User: Which surface does this minibinder cover on its target, an IrrE N-terminal-like domain-containing protein from Bacteroidales?

Target: MASKKKPAIHLFANEQFPRRLWIVKDAPYSWVKERFKGINGNEITEYTKDEAKAVTYPEIQYLQSKEYGILIVILDNQMSVADCAHEAGHFVLSLYQAIGEDVSVNHQETFCYLLGYATDCLNQVIKNRYRPMFDGSQEL

Starting binder: SLEAELLLDDAQLKIQEKIQLSGLSNEDKSNLYELLQDSFDKAFDRVDEIEEELGGDISEEKVQEIIDEISDEFDDRIAALQ

Predicted complex (target, then binder):
């Protein structure tokens, strides 16, 4: 289905943590690097669409607004819910590492919430069905 | 042009956030989000058409006029649903 549709950035606002979450799909590296840079001003690490299902940048700056956050680039639009959960796990662990927090089996609720949240956000972008919040009741 | 695309991208994100932070129901937010995507798809096409007609880059002022029209529309839609 050929169209002039451009890649879009999907922001998921969440008051639970102080970082933006941006998700893009169908975007080549050249498009992404024009809009985002690494936190130290370096270019983001290059990817190709055939190397992984998604790439996560846990410490990134959106150039136009200068805001900091996390960017996930979806490279495989065929990602299942299981794939989304896998990537969400990497995202939450990377987020914890970036903010200096430890994951504790005795204090699990924030981690589990963030895992569910990120899984839902990824699945929304994959399905093109946007409900910009997590409540656990949404169809997958 | 790249500059026009960056302005449209930023505007779309700002309106996405406004919808997400509104007090609207999840269903209303979802519907507005889909309309917003459609509105910006059309805005990108409109900018491409203008640049083709000009044979050059659209002015920032003209891009901002397009953005302002969409932003005002969505302010009205959010208010009407509250």
């Amino acid at each position: 289905m050929a169209s002039k549709k451009k890649p879009a950035i999907h922001l998921f606002a969440n008051e639970q943590f102080p970082r933006r979450l941006w998700i893009v799909k169908d975007a080549p590296y050249s498009w992404v690097k024009e809009r985002f840079k690494g936190i130290n001003g370096n270019e983001i690490t290059e990817y190709t669409k055939d190397e992984a299902k998604a790439v996560t940048y846990p410490e990134i700056q959106y150039l136009q607004s200068k805001e900091y956050g996390i960017l996930i680039v979806i490279l495989d639009n065929q990602m299942s819910v299981a794939d989304c959960a896998h990537e969400a796990g990497h995202f939450v662990l990377s987020l914890y590492q970036a903010i200096g927090e430890d994951v504790s089996v005795n204090h699990q609720e924030t981690f589990c919430y963030l895992l569910g949240y990120a899984t839902d956000c990824l699945n929304q972008v994959i399905k093109n069905r946007y409900r910009p919040m997590f409540d656990g009741s949404q169809e997958l | 042009s790249l500059e026009a695309e960056l302005l449209l991208d930023d505007a779309q994100l700002k309106i996405q956030e406004k919808i997400q932070l509104s007090g609207l129901s999840n269903e209303d937010k979802s519907n507005l989000y889909e309309l917003l995507q459609d509105s910006f798809d059309k805005a990108f096409d409109r900018v491409d058409e203008i640049e083709e007609e000009l044979g050059g880059d659209i002015s920032e002022e003209k891009v901002q006029e397009i953005i302002d029209e969409i932003s005002d529309e969505f302010d009205d839609r959010i208010a009407a649903l509250q």

Model: Its first helix lies against the target's Ile9 to Ala13 stretch, Arg20, Arg35 and Tyr62. The second reaches Lys5, Lys6, His10 and the loop around Tyr130. All structures and binding effects here are computed, not measured.

User: The first variant puts glutamate in place of Gln16 and leucine in place of Gln20. These binder glutamines hydrogen-bond to the target's backbone, at Ile9 and Leu11 and at Leu11 and Ala13 respectively.

Model: It is predicted to bind far more weakly. Glu16 bonds to the target's His10 and Leu11 but loses Ile9, while Leu20 only rests against Leu11 and Phe12. Lost backbone bonds probably matter, though the edits aren't separated.

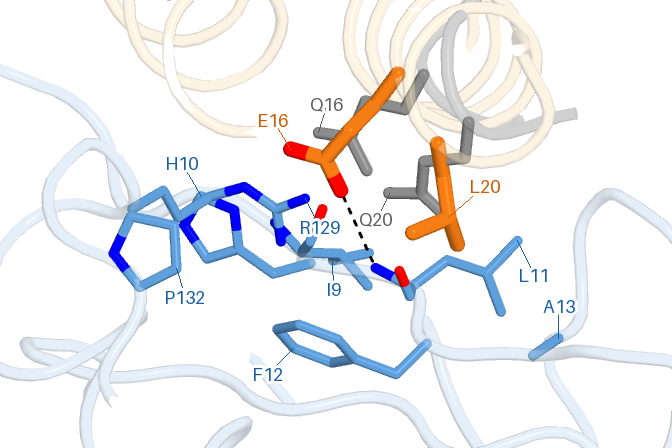
Glu16 and Leu20 near the target's Ile9 to Ala13, with old side chains gray, new ones orange and target residues blue. The close-ups each come from a single predicted structure, whose polar contacts are dashed; the text goes by what most predictions agree on, which may be fewer bonds.

User: What about tyrosine in place of both Asp10 and Asp41, which touch the target's Gln64 and Lys5 respectively?

Model: The pair is predicted to strengthen binding and becomes the incumbent. Tyr10 lies against the target's Tyr62, Gln64 and Ser65, with a backbone hydrogen bond to Tyr62; Tyr41 still touches Lys5. The ring's broader coverage at 10 may explain the gain.

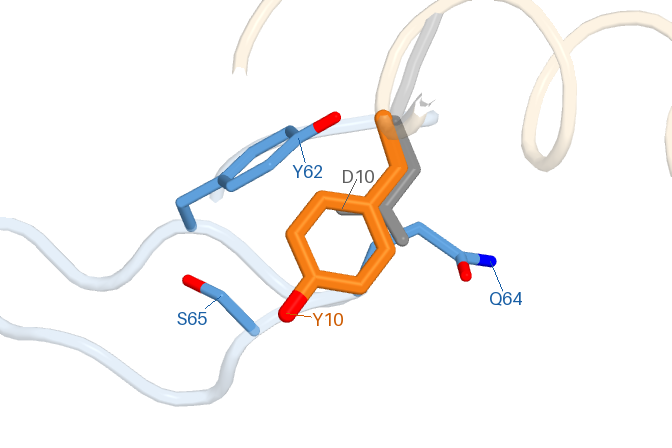
Tyrosine in place of Asp10, with the target's Tyr62, Gln64 and Ser65.

User: And glycine in place of Ser30, with methionine in place of Gln37? The serine bonds to the target's Tyr130 backbone; the glutamine touches Tyr130 and bonds to Asn128.

Model: This is computed to be favorable, and both edits carry forward. Gly30 only grazes the loop, Met37 meets the target's His10, and binder Asn31 and Glu34 engage Arg131. The helix may settle better, but neither edit can take sole credit.

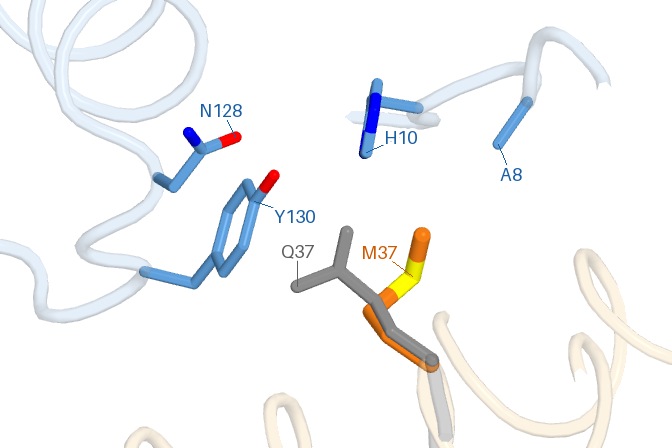
Methionine in place of Gln37, with the target's His10, Asn128 and Tyr130.

User: Suppose glutamate goes in place of Asp9, salt-bridged to the target's Arg35, and leucine in place of Tyr41, beside its Lys5?

Model: Predicted binding is weaker, so the incumbent stays. Glu9 keeps the bridge and Leu41 touches the target's Ser3, but binder Tyr10 and Gln16 lose their bonds to Tyr62 and Ile9. The longer acid might displace the first helix.

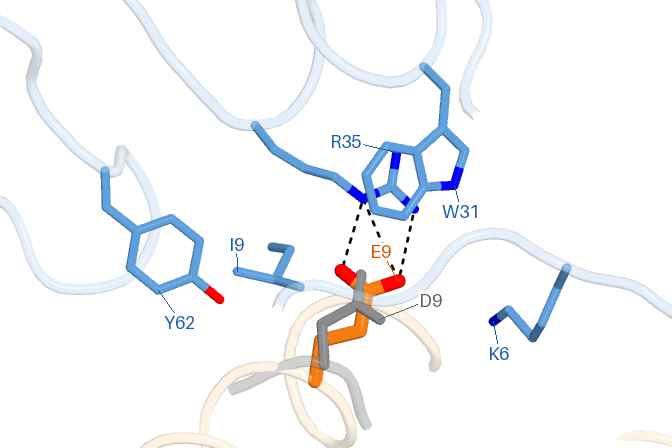
Glutamate in place of Asp9, near the target's Trp31, Arg35 and Tyr62.

User: How about glutamate in place of Gln20, which bonds to the target's Leu11 and Ala13 backbone?

Model: That is predicted to weaken binding and is dropped. Glu20 merely touches Ala13. Like leucine, charged glutamate cannot donate a side-chain hydrogen bond, which this backbone seems to need.

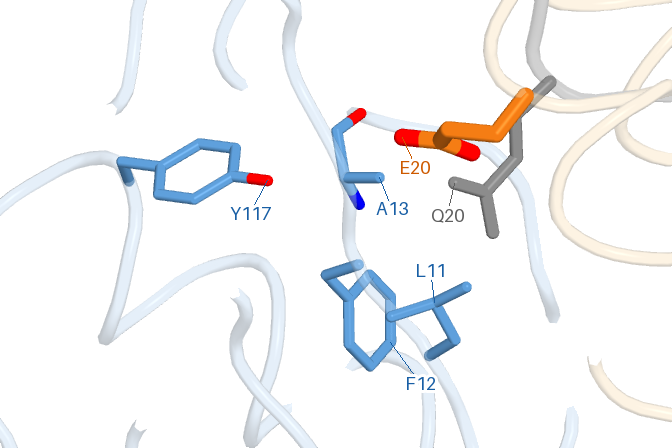
Glutamate in place of Gln20, with the target's Leu11, Phe12 and Ala13.

User: What does aspartate in place of Tyr41, against the target's Lys5, do?

Model: Predicted binding is about the same, and Tyr41 stays. Asp41 forms a salt bridge with Lys5 without evident benefit. This reversal suggests that Tyr10 supplied the earlier gain.

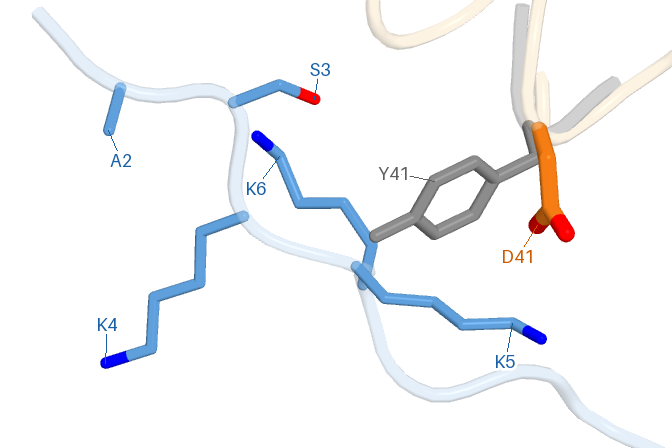
Aspartate in place of Tyr41, beside the target's Lys4, Lys5 and Lys6.

User: And methionine in place of Tyr33, which bonds to the target's His10 and leans on its Tyr130?

Model: This variant is predicted to bind more tightly and becomes the incumbent. Met33 touches Tyr130, as binder Glu34 and Met37 now do, although the His10 bond and the polar links to Arg131 disappear. A flexible, nonpolar chain probably lets the helix fit around the target's ring.

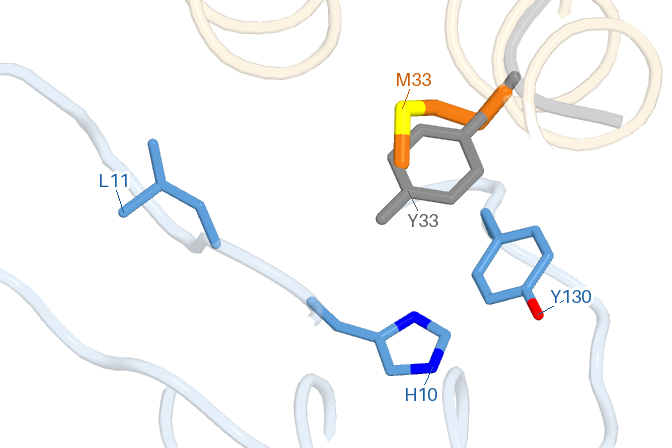
Methionine in place of Tyr33, with the target's His10, Leu11 and Tyr130.

User: Consider methionine in place of Glu17 and leucine in place of Phe44. Glu17 touches the target's Leu11 and pairs with Arg20; Phe44 rests on its Lys6.

Model: The combination is computed to be highly unfavorable and is discarded. No reliable bound arrangement emerges, so new contacts are unknown. Losing either the salt bridge or the ring could be responsible.

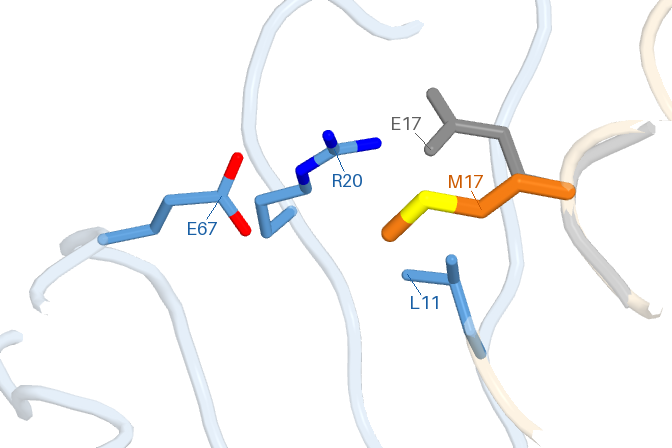
Methionine in place of Glu17, overlaid on the incumbent's pose near the target's Leu11 and Arg20.

User: What about just leucine in place of Gln16, which bonds to the target's Ile9 and Leu11 backbone?

Model: Alone, it is predicted to weaken binding greatly, leaving the binder's placement uncertain. Leucine's side chain cannot hydrogen-bond, so the amide is probably an anchor. Gln16 stays.

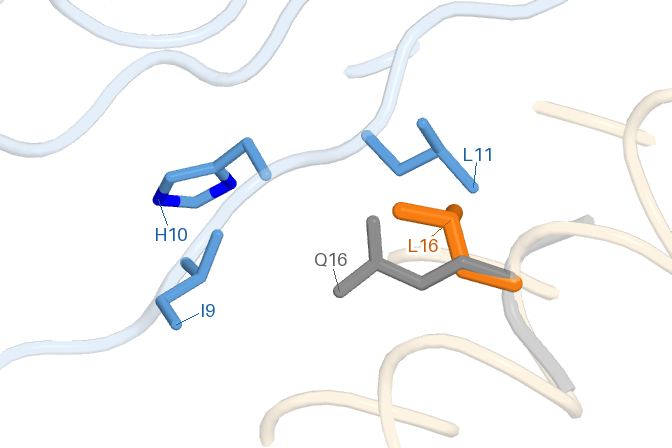
Leucine in place of Gln16, overlaid on the incumbent's pose near the target's Ile9, His10 and Leu11.

User: Then histidine in place of Tyr10, on the target's Tyr62 patch, and tryptophan in place of binder Glu34, against the target's Tyr130?

Model: That variant is predicted to bind much more weakly and is set aside. Without a dependable model of the complex, I can only suggest that histidine covers too little or tryptophan crowds the loop.

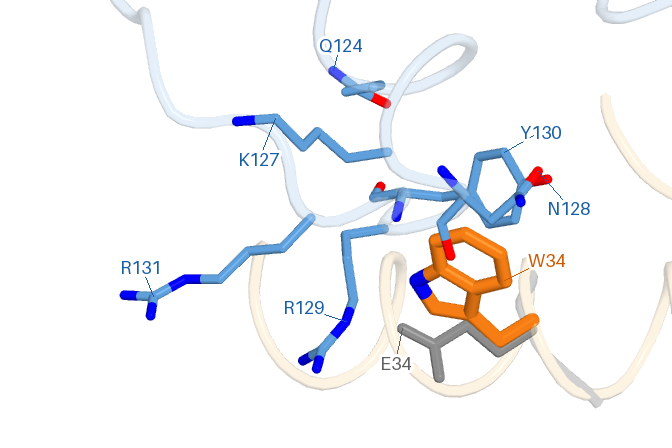
Tryptophan in place of Glu34, overlaid on the incumbent's pose near the target's Asn128 to Arg131.

User: How does phenylalanine in place of Glu5 fare with methionine in place of Phe44? Both old residues meet the target's Lys6, and Glu5 forms salt bridges with it and Arg35.

Model: They are computed to be strongly unfavorable, with no trustworthy pose, and neither is kept. Removing an acid from this basic patch is plausibly costly, but so is losing Phe44.

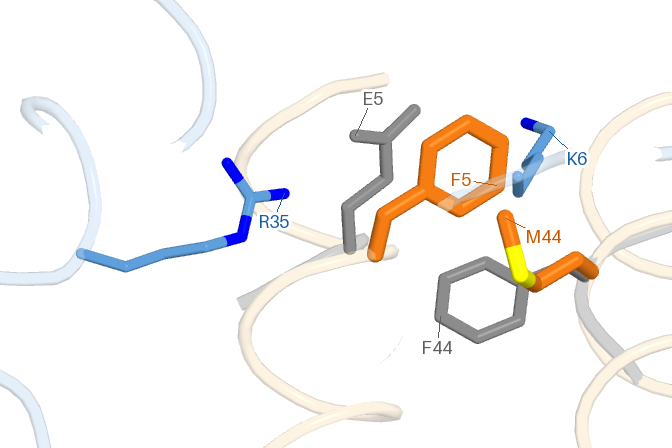
Phe5 and Met44, overlaid on the incumbent's pose near the target's Lys6 and Arg35.

User: And valine in place of Leu6, which touches the target's Arg35 and Gln64, plus lysine in place of Glu17, the partner of its Arg20?

Model: Predicted binding is far weaker and the position of the binder is unresolved, so the incumbent holds. Lysine may repel Arg20, while valine is shorter and less suited to a helix.

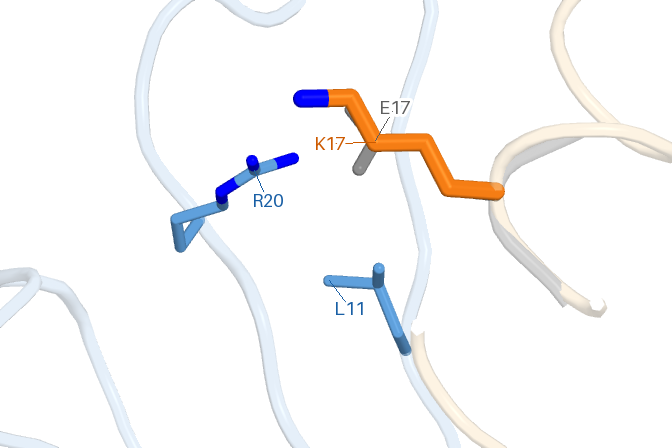
Lysine in place of Glu17, overlaid on the incumbent's pose near the target's Leu11 and Arg20.

User: What of glutamate in place of Tyr41, which now just brushes the target's Lys4?

Model: The edit is computed to be roughly neutral and isn't adopted. Glu41 touches the target's Lys5. That terminal stretch may be too mobile to reward a particular partner.

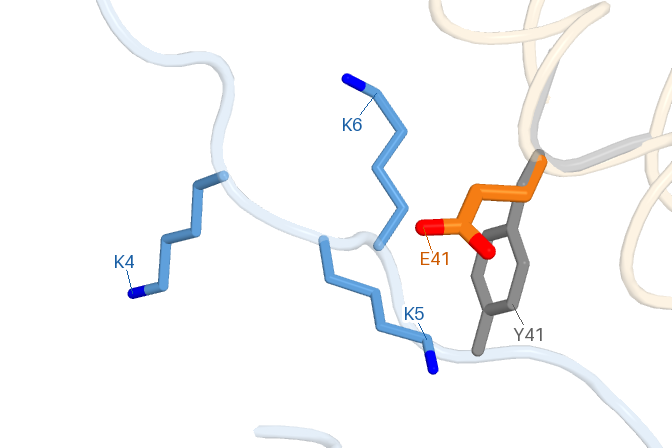
Glutamate in place of Tyr41, beside the target's Lys4, Lys5 and Lys6.

User: Take asparagine in place of Glu17, paired with the target's Arg20, and phenylalanine in place of Leu21, against its Ala13.

Model: Together they are predicted to weaken binding sharply and are dropped. No convincing complex forms. Lost charge pairing again seems plausible, though the bulky ring could also interfere.

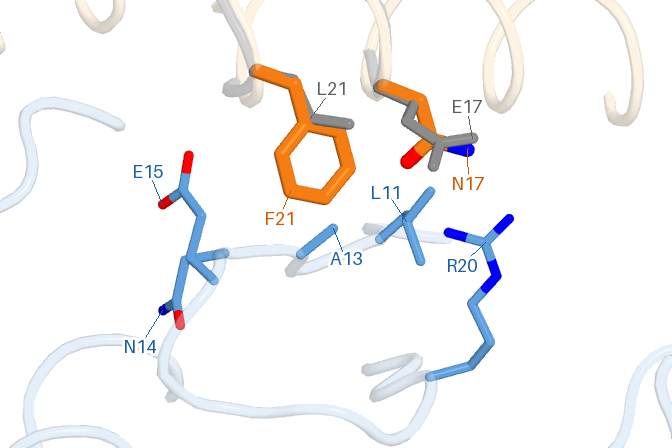
Asn17 and Phe21, overlaid on the incumbent's pose near the target's Leu11, Ala13 and Arg20.

User: And phenylalanine in place of Leu21, by the target's Ala13, with alanine in place of Gln16, bonded to its Ile9 and Leu11?

Model: This is predicted to bind far more weakly, without a credible pose, so the incumbent remains. Losing the amide could suffice, as with leucine; Phe21's own effect is unknown.

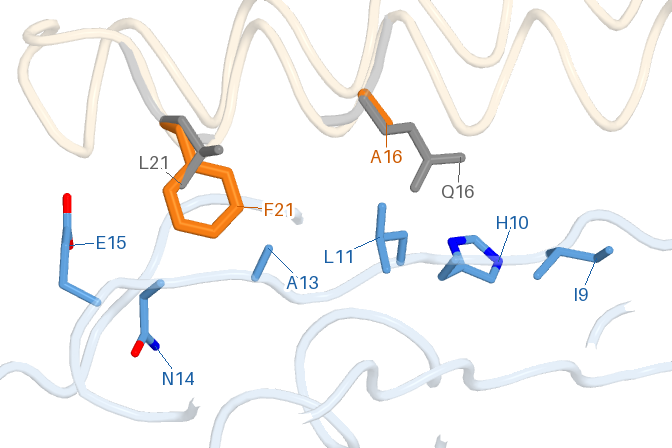
Ala16 and Phe21, overlaid on the incumbent's pose near the target's Ile9, Leu11 and Ala13.

User: What about phenylalanine in place of Tyr10, which lies on the target's Tyr62, Gln64 and Ser65?

Model: Predicted binding is essentially unchanged, and Tyr10 stays. Phe10 keeps those contacts and the backbone bond to Tyr62, suggesting that the hydroxyl is dispensable.

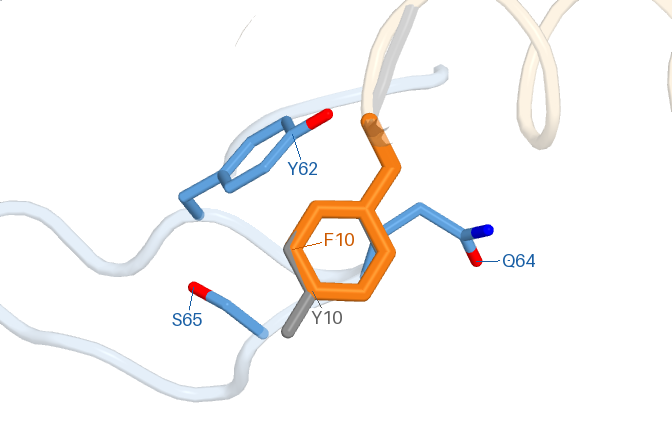
Phenylalanine in place of Tyr10, with the target's Tyr62, Gln64 and Ser65.

User: Which design comes out best overall?

Model: The incumbent carrying Tyr10, Gly30, Met33, Met37 and Tyr41. It has a confidently modelled interface and is predicted to bind far more tightly than the start.

Its sequence: SLEAELLLDYAQLKIQEKIQLSGLSNEDKGNLMELLMDSFYKAFDRVDEIEEELGGDISEEKVQEIIDEISDEFDDRIAALQ

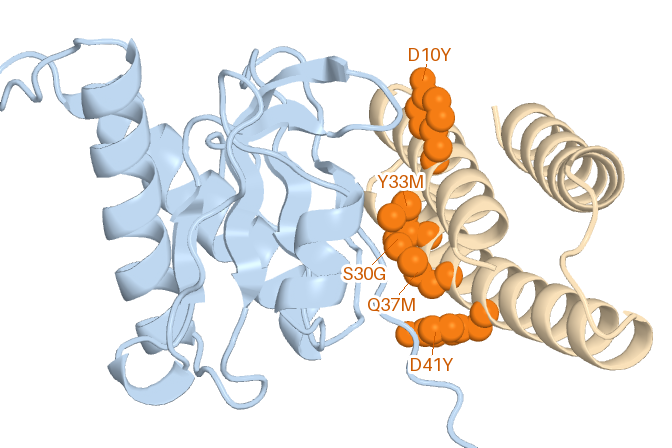
The whole final complex, with the target pale blue, the binder pale orange and changed side chains as orange spheres.

User: So what does this target want from a binder?

Model: The predictions favor glutamines at binder positions 16 and 20, bonding to the target's Ile9 to Ala13 backbone, and tyrosine or phenylalanine at 10 against its Tyr62. Near its Tyr130 they favor methionine at 33, along with the Gly30 and Met37 pair. Position 41 accepts tyrosine or either acid.

They also favor keeping binder Glu5, Asp9 and Glu17 opposite the target's Lys6, Arg35 and Arg20, and retaining Leu6, Leu21 and Phe44, though those positions change only in paired edits. The clearest things to avoid are losing either glutamine's amide and, less certainly, removing or reversing those negative charges.